Nanobody variants against an acidic face of flavodoxin

The site on this flavodoxin, from the Terrabacteria group, posed a mixed chemical problem: helices rich in glutamate and aspartate lay beside a cluster of aromatic side chains. Carboxylates are costly to strip of water unless they find polar partners, whereas aromatic surfaces favor burial, and a binder had to accommodate both.

Target sequence: MKTVLVVYWSMSGNTELMAKKISEGADADLFTIDEISPEEALKYDKIAFGCPSMGDEFEEGEEFYQWYQNLEYQLDGKKIAIFGSYGWGSGEWMEDWEERLEEAGYDLFEEALMVNEAPGPQEEEDCFNFGKRFKDY

Starting nanobody: ELQLVESGGGLVQAGGSLTVSCAASGFAIRFFVMGWSRQAPGKERELVAYIRIKGRTTYEDTVKGRFTISRDNAKNTLYLQMNSLKPEDTAMYYCARREPFSRRWSYWGQGTQVTVSG

Modelled complex:
């Protein structure tokens, strides 16, 4: 078991690409929410969570929310990072997520890492470097 | 059980002021984006103000400068102070919670009627 977990949900593959690059930079264990339980995820001291911004349908966030919702109450003592891609809007619910973790007093690494739509080469490098900095946090 | 109970509505003269309240139970409002919507007869419900977790507020253009959204996290209560009221502000007022990972608003209360005469 590595020191960093990257766990994510993705529909279009954009958040998945971010998760892969962050995991490479952090030398992390990498799982989808289907591959790891919340209880197993909580064994890690450093956790990066990835979820894309909602589209017109809330189906994208519904699966993640069901997996995540009770886990969020148990993040005391963890170092947390959050990331995701968004297609339209301004990433507003990612800001809500960031603010909720801060209000709860959790140890959030930097700001949420957001990419509009598909990551290009620069965004891939940003994800890798984000992961590398998170590992050292 | 999650509950939102609106209160404080009433009849007020144009130009007057009124504050409505929303008592929440079953969850702590400090962790959510909270808002006020209104529905006038024959009209669709419209969001008029919301307050983010860290306290930043946003207002619909027609109420900006006249309405103030606020909350008391210790009392788990959301407020809307309405000043310089106009007849077009007449509506049923509902408080709402923005759902996590979503752009949806949940409404669980009966609303409180604000009627502006004159």
């Amino acid at each position: 078991m590595k020191t960093v977990l990257v766990v994510y949900w993705s529909m279009s593959g954009n958040t998945e690409l971010m998760a892969k690059k962050i995991s490479e930079g952090a030398d992390a264990d990498l799982f989808t929410i289907d591959e790891i339980s919340p209880e197993e995820a909580l064994k890690y001291d450093k956790i990066a969570f990835g979820c894309p911004s909602m589209g017109d349908e809330f189906e994208e966030g519904e699966e993640f929310y069901q997996w995540y919702q009770n886990l969020e109450y148990q993040l005391d003592g963890k170092k947390i990072a959050i990331f995701g891609s968004y297609g339209w809007g301004s990433g507003e619910w990612m800001e809500d997520w960031e603010e909720r973790l801060e209000e709860a007093g959790y140890d959030l690494f930097e700001e949420a890492l957001m990419v509009n739509e598909a990551p290009g080469p620069q965004e891939e490098e940003d994800c890798f470097n984000f992961g590398k900095r998170f590992k050292d946090y | 059980e999650l509950q939102l109970v609106e209160s404080g509505g009433g009849l007020v003269q144009a130009g007057g002021s009124l504050t409505v309240s929303c008592a929440a139970s079953g969850f702590a409002i400090r962790f959510f984006v909270m808002g006020w919507s209104r529905q006038a007869p024959g009209k669709e419900r419209e969001l008029v103000a919301y307050i983010r977790i860290k306290g930043r507020t946003t207002y619909e253009d027609t109420v900006k400068g006249r309405f103030t959204i606020s909350r008391d996290n210790a009392k788990n209560t959301l407020y809307l102070q309405m000043n310089s009221l106009k007849p077009e502000d007449t509506a049923m007022y509902y408080c709402a919670r923005r759902e996590p990972f979503s752009r949806r608003w949940s409404y669980w209360g009966q609303g409180t009627q604000v009627t502006v005469s004159g």

Nothing was measured at the bench; all structures and outcomes were computed. Residues were numbered sequentially along each chain, without an antibody numbering scheme. Each step mutated the working design, meaning the best one so far, and was compared with it.

1. Phe101Arg/Arg103Asn changed the binder's CDR3, where Phe101 lay among target Phe64, Tyr65, Tyr68, Trp93 and Trp97, and Arg103 rested on target Trp88. With this pair, the binder was predicted to bind far less avidly, and the starting design was kept. The variant could not be placed reliably. Putting a charge into an aromatic pocket was a likely cost, though the two mutations were not separated.

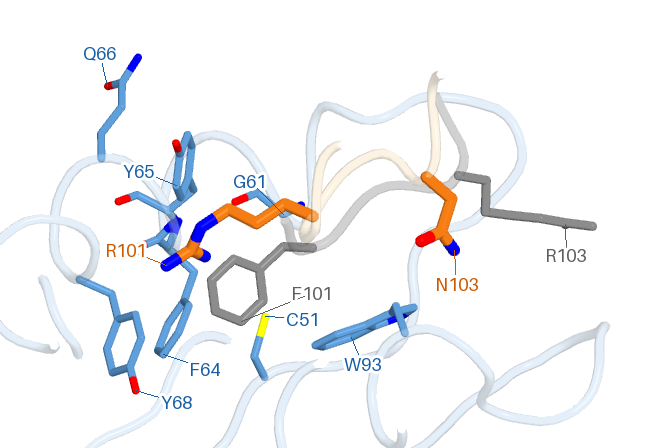
Phe101Arg/Arg103Asn laid onto the earlier design's pose, with old side chains gray, new ones orange and target residues, including Phe64, Tyr65, Tyr68 and Trp93, blue. Here and below, any dashes link polar atoms that lie close in one sampled model; the text counts only contacts that most of the models share.

2. Val33Asn/Phe101Leu replaced a CDR1 valine that touched target Asp96, along with the ring in the aromatic pocket. The pair appeared detrimental to predicted binding and was dropped. No dependable pose emerged. Leucine remained hydrophobic but lacked a flat aromatic face, which may have mattered, as may the polar asparagine.

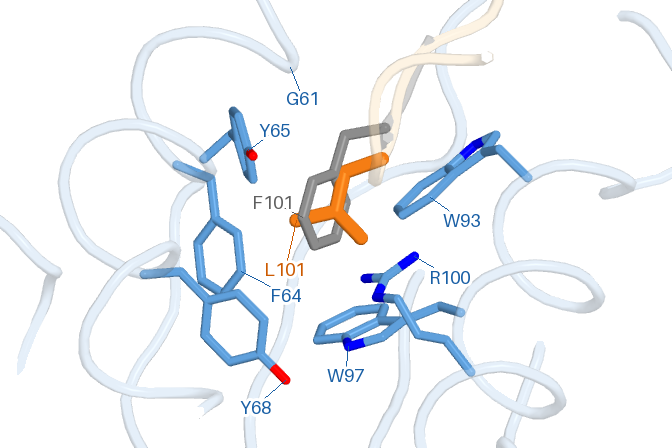
Phe101Leu among target Phe64, Tyr65, Tyr68, Trp93 and Trp97.

3. Arg52Lys/Phe101Tyr altered the pocket ring and a CDR2 arginine that formed salt bridges with target Glu92, Glu95, Asp96 and Glu99. Once both were in the sequence, computed affinity was lower, so neither was retained. The binding geometry was uncertain. Lysine cannot span carboxylates as broadly as arginine, and tyrosine brings a hydroxyl that is costly to bury; either could have been responsible.

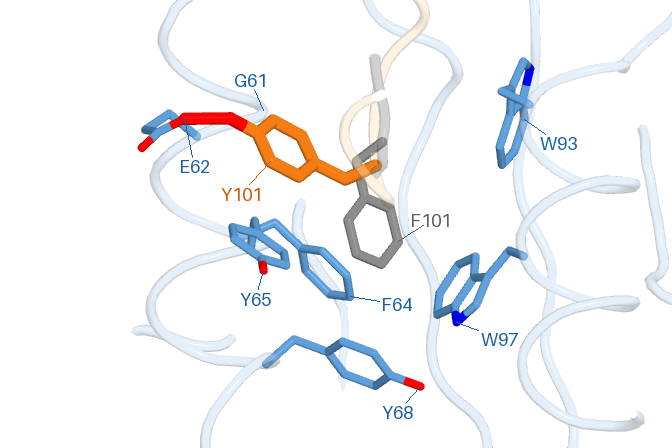
Phe101Tyr with target Phe64, Tyr65, Tyr68, Trp93 and Trp97.

4. Ile53Phe enlarged a CDR2 side chain nestled against target Glu99, Arg100 and Glu103. With this mutation alone, the binder was expected to bind much less avidly, and isoleucine stayed. There was no trustworthy complex to inspect, but the space along this helix probably suited a compact branched group better than a rigid ring.

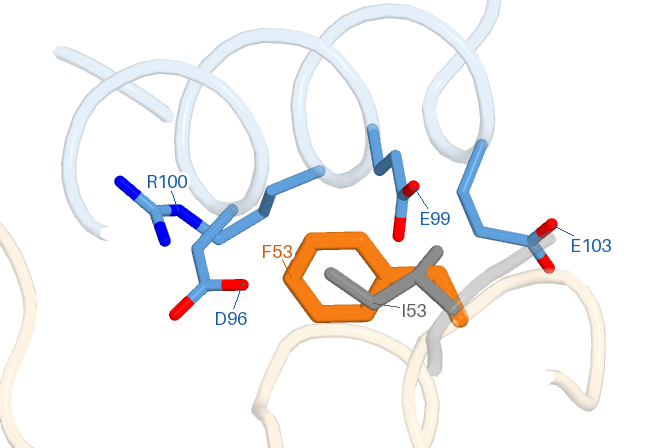
Ile53Phe beside target Asp96, Glu99, Arg100 and Glu103.

5. Lys54Leu removed a CDR2 charge from a residue that lay against target Glu99 and Glu102 and hydrogen-bonded to Glu99 through its backbone. The mutation appeared beneficial to modelled binding and entered the working design. Leucine kept those contacts and also reached target Glu103, perhaps covering the glutamates' nonpolar stems better. Elsewhere, target Glu92 gained a salt bridge to binder Arg103 but lost its hydrogen bond to binder Tyr50, its bridge to Arg52 and its packing with Arg98.

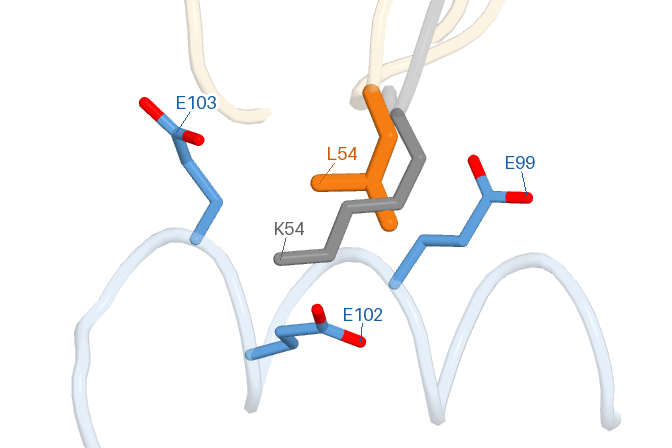
Lys54Leu beside target Glu99, Glu102 and Glu103.

6. Leu54Lys/Pro100Leu exchanged the leucine lying along the target glutamates and a CDR3 proline that touched target Tyr65. Once both were present, predicted affinity was essentially unchanged, and the working design stood. Lys54 formed a salt bridge with target Glu102 but lost Glu103, while binder Leu100 and Phe32 both reached target Arg100. Since lysine had been the poorer residue in step 5, a gain from Leu100 may have offset its return.

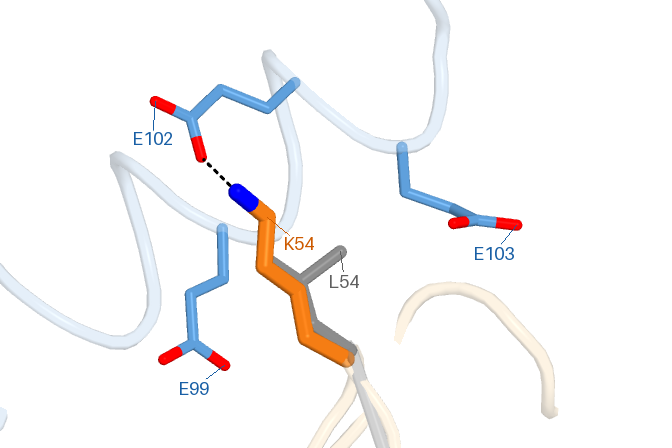
Leu54Lys beside target Glu99, Glu102 and Glu103.

7. Arg103Pro/Arg104Glu removed positive charge from CDR3. Arg103 had touched target Gly55 and Asp56 and paired with Glu92, while Arg104 leaned on target Phe58. With these mutations, the binder was predicted to bind about as before, and they were not adopted. Pro103 still met target Gly55, and Glu104 still met Phe58. Neither the charges nor that salt bridge seemed essential at this edge of the site.

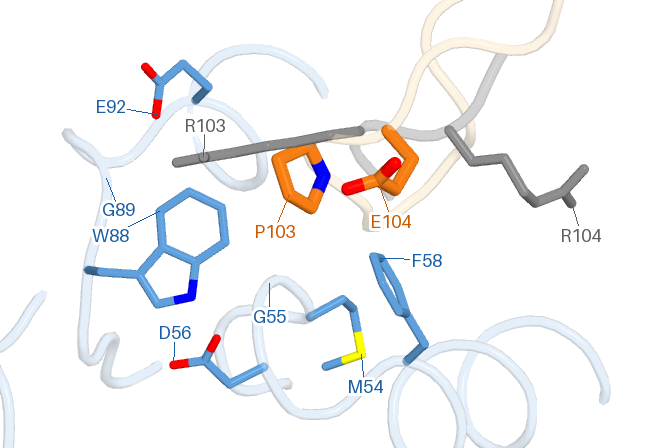
Arg103Pro/Arg104Glu near target Gly55, Asp56, Phe58 and Glu92.

8. Arg30Lys/Ile53Tyr changed two binder residues that met target Glu103. Arg30, in CDR1, held it by a salt bridge and a hydrogen bond to its backbone; Ile53 also contacted target Glu99 and Arg100. The pair appeared severely detrimental to computed binding and was discarded. No reliable placement was found. The result fitted the intolerance of a ring suggested by step 4, although losing the arginine could have added to it.

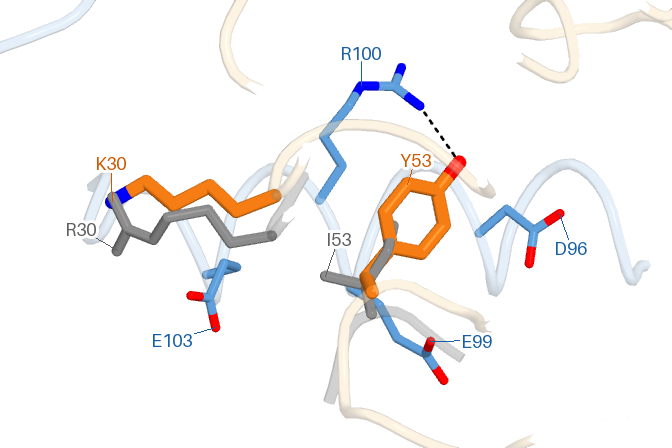
Arg30Lys/Ile53Tyr with target Asp96, Glu99, Arg100 and Glu103.

9. Pro100Leu/Arg103Ser replaced the proline on target Tyr65 and the arginine at target Gly55, Asp56 and Glu92. Once these were in the sequence, predicted affinity was higher, and both were carried forward. Leu100 spread across target Tyr65, Asp96, Trp97 and Arg100, whereas Ser103 only grazed Asp56. The backbone of binder Phe31 gained a hydrogen bond to target Arg100, and binder Arg104 reached target Asp56. Leucine's broader packing was a plausible cause, consistent with step 6, but it was never tested alone.

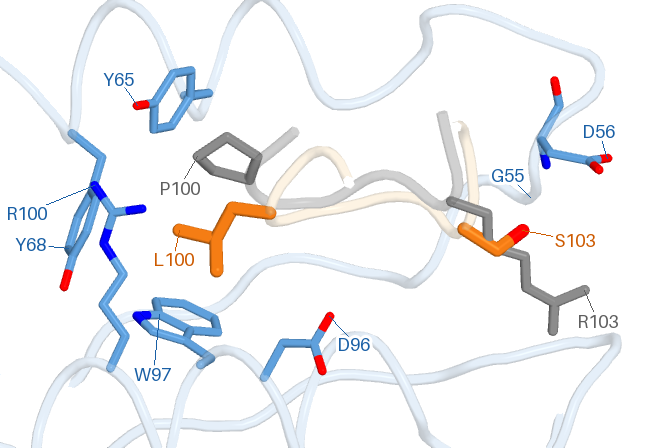
Pro100Leu/Arg103Ser with target Asp56, Tyr65, Asp96, Trp97 and Arg100.

10. Arg30Ile/Ile53His removed the arginine bonded to target Glu103 and the isoleucine now seated against target Asp96, Glu99, Arg100 and Glu103. With this pair, the binder was expected to bind far less avidly, and the working design was unchanged. The new contacts could not be established. Isoleucine could not supply a salt bridge, and histidine put another ring at position 53, so both were possible liabilities.

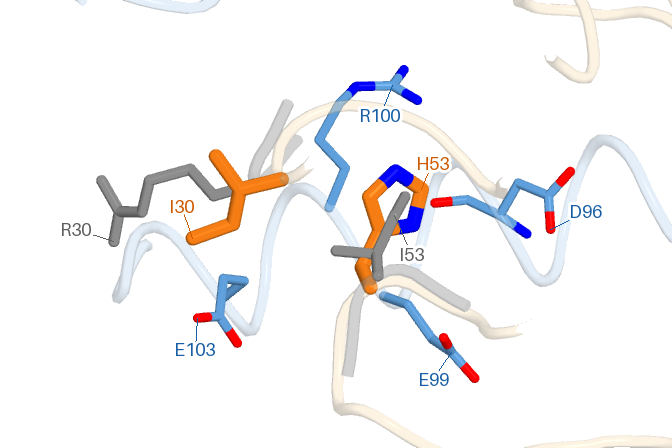
Arg30Ile/Ile53His with target Asp96, Glu99, Arg100 and Glu103.

11. Arg52His/Phe101Trp altered the arginine bridging target Glu95, Asp96 and Glu99 and the ring enclosed by target Cys51, Phe64, Tyr65, Tyr68 and Trp97. The combination appeared strongly detrimental to predicted binding and was set aside. His52 merely brushed target Glu99. Trp101 kept the pocket contacts and added target Trp93, but binder Leu100 lost target Asp96 and Trp97. The missing salt bridges, crowding by the larger ring, or both could have explained the decline.

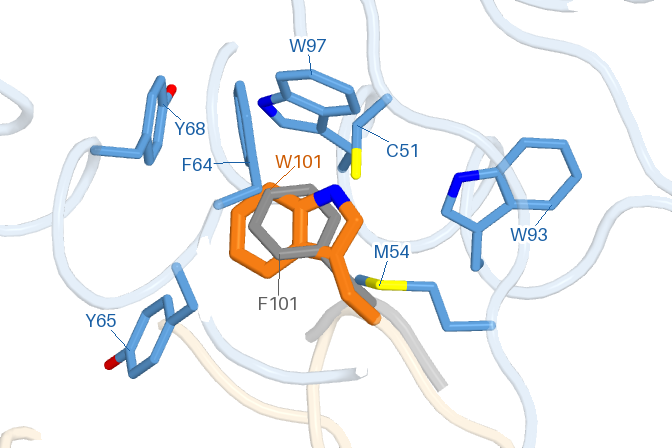
Phe101Trp among target Cys51, Phe64, Tyr65, Tyr68, Trp93 and Trp97.

12. Ser103Pro changed a CDR3 residue in only glancing contact with target Asp56. Once proline was in place, computed affinity was about the same, so serine remained. Pro103 lay against target Gly55 and Trp88, while binder Arg104 lost target Asp56. As in step 7, this position seemed tolerant of quite different side chains.

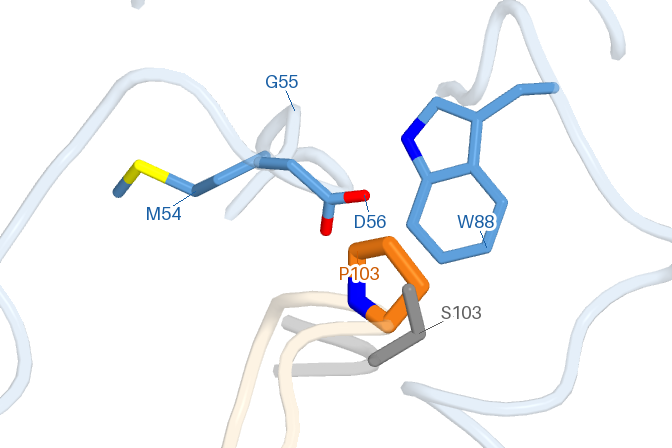
Ser103Pro near target Met54, Gly55, Asp56 and Trp88.

13. Phe32Trp/Arg104Lys changed a CDR1 ring resting on target Arg100 and a CDR3 arginine touching target Asp56 and Glu59. With both, the binder was predicted to bind more avidly, and the variant became the working design. Trp32 spanned target Tyr65 and Arg100, and Lys104 hydrogen-bonded to the backbone of target Asp56. Either gain might have outweighed the packing lost between binder Phe31 and target Arg100 and between binder Ile53 and target Asp96.

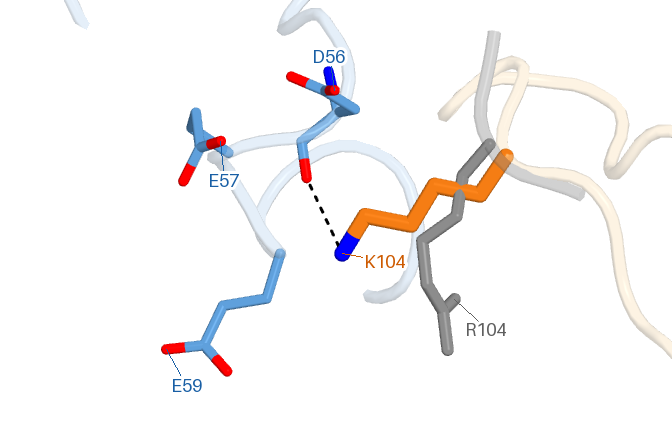
Arg104Lys beside target Asp56, Glu57 and Glu59.

14. Phe31Arg/Phe101Leu replaced the pocket ring and a CDR1 ring covering target Glu103 and Ala104. The pair appeared detrimental to modelled binding and was not kept. Arg31 formed a salt bridge with target Glu72 and a hydrogen bond with Tyr73, but sat near the like charge of target Arg100. Leu101 gained target Trp93 while losing Cys51, Gly61 and Tyr68, and binder Arg30 lost its bond to the target backbone. Repulsion and poorer pocket filling were both plausible costs.

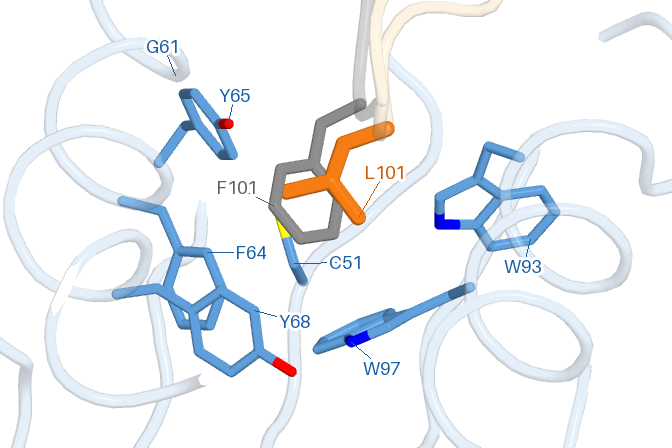
Phe101Leu among target Cys51, Gly61, Phe64, Tyr65, Tyr68, Trp93 and Trp97.

15. Trp32Glu/Leu54Val exchanged the indole on target Tyr65 and Arg100 and the leucine along target Glu99, Glu102 and Glu103. Once both were introduced, predicted affinity was much lower, and neither was retained. Glu32 paired with target Arg100 but left Tyr65, and Val54 reached only Glu99. Binder positions 53 and 54 lost their backbone hydrogen bonds to that glutamate. New salt bridges, including one from binder Arg98 to target Glu92, apparently could not repay these losses.

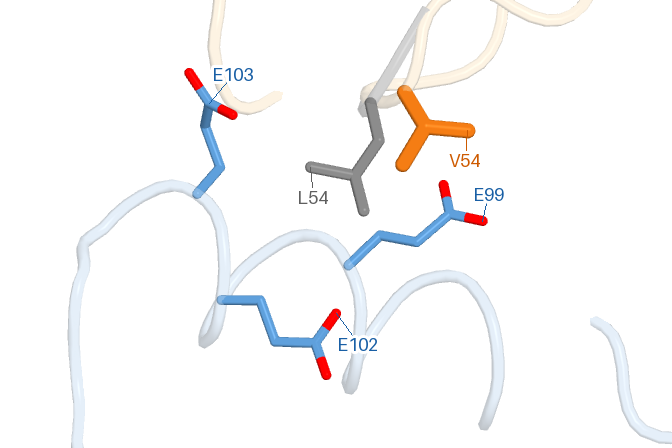
Leu54Val beside target Glu99, Glu102 and Glu103.

16. Phe101Met put a flexible chain in place of the ring contacting target Cys51, Gly61, Phe64, Tyr65, Tyr68 and Trp97. It appeared detrimental to computed binding, and phenylalanine stayed. Methionine lost both target tyrosines while keeping the other contacts. This single mutation suggested that the pocket favored the ring's shape as well as its hydrophobicity.

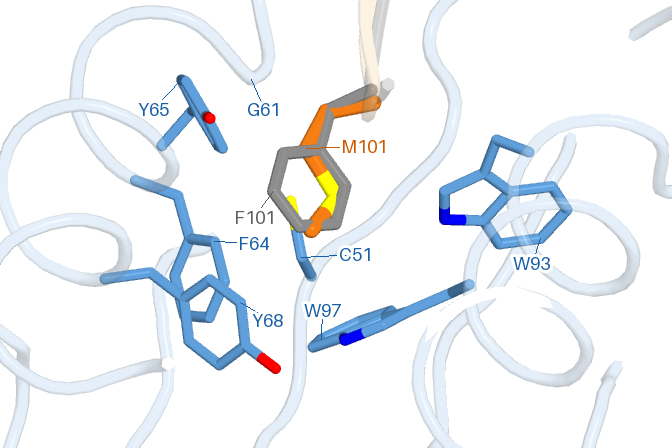
Phe101Met among target Cys51, Gly61, Phe64, Tyr65, Tyr68 and Trp97.

17. Arg30Tyr/Leu54Arg replaced the arginine holding target Glu103 and the leucine lying across Glu99, Glu102 and Glu103. With this pair, the binder was expected to bind far less avidly, and the variant was dropped. Tyr30 touched target Glu103 without the salt bridge or hydrogen bond. Arg54 paired with target Glu102 but lost Glu103 and its own backbone bond to Glu99. A positive charge at one position seemingly did not substitute for one at the other.

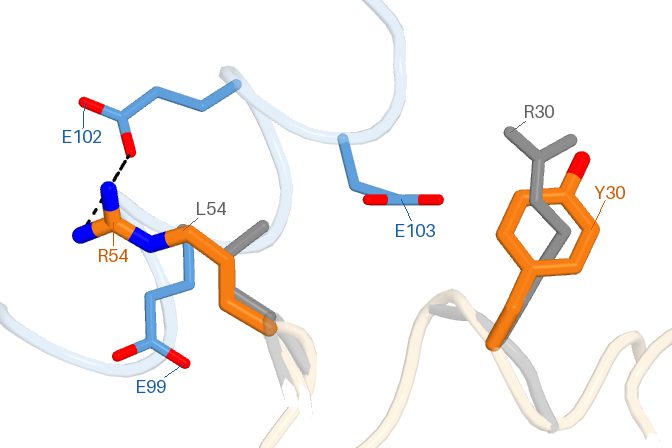
Arg30Tyr/Leu54Arg with target Glu99, Glu102 and Glu103.

The best design overall came from step 13. It carried Phe32Trp/Lys54Leu/Pro100Leu/Arg103Ser/Arg104Lys, had a confidently modelled interface and was predicted to bind far better than the start.

Final sequence: ELQLVESGGGLVQAGGSLTVSCAASGFAIRFWVMGWSRQAPGKERELVAYIRILGRTTYEDTVKGRFTISRDNAKNTLYLQMNSLKPEDTAMYYCARRELFSSKWSYWGQGTQVTVSG

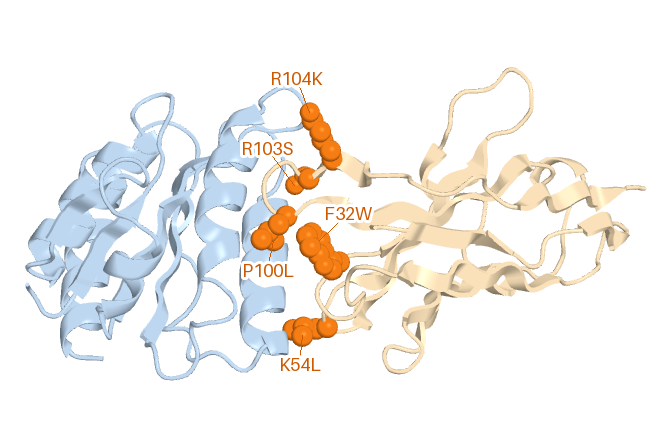
The whole final complex, with the target pale blue, the binder pale orange and side chains that differ from the start as orange spheres.

The predictions favored a hydrophobic core flanked by well-placed charges. Binder Phe101 filled the aromatic pocket, with Leu100 and Trp32 covering target Tyr65 and Arg100 nearby. Along the acidic helix, the preferred binder residues were a compact isoleucine at 53 and leucine rather than lysine at 54, both bonded through their backbones to target Glu99, while binder Phe31 covered target Glu103 and Ala104. Arginines supplied the salt bridges: binder Arg30 to target Glu103, Arg52 to Glu95, Asp96 and Glu99, and Arg98 to Asp96. Binder positions 103 and 104 seemed more permissive.

The predictions disfavored rings at binder position 53 and every variant that replaced Phe101. Variants that gave up Arg30 or Arg52, or put a charge at 31 or 32, also fared worse, though that evidence came only from paired mutations. Even on so acidic a target, new salt bridges did not improve predicted binding when they came at the expense of close packing and backbone hydrogen bonds.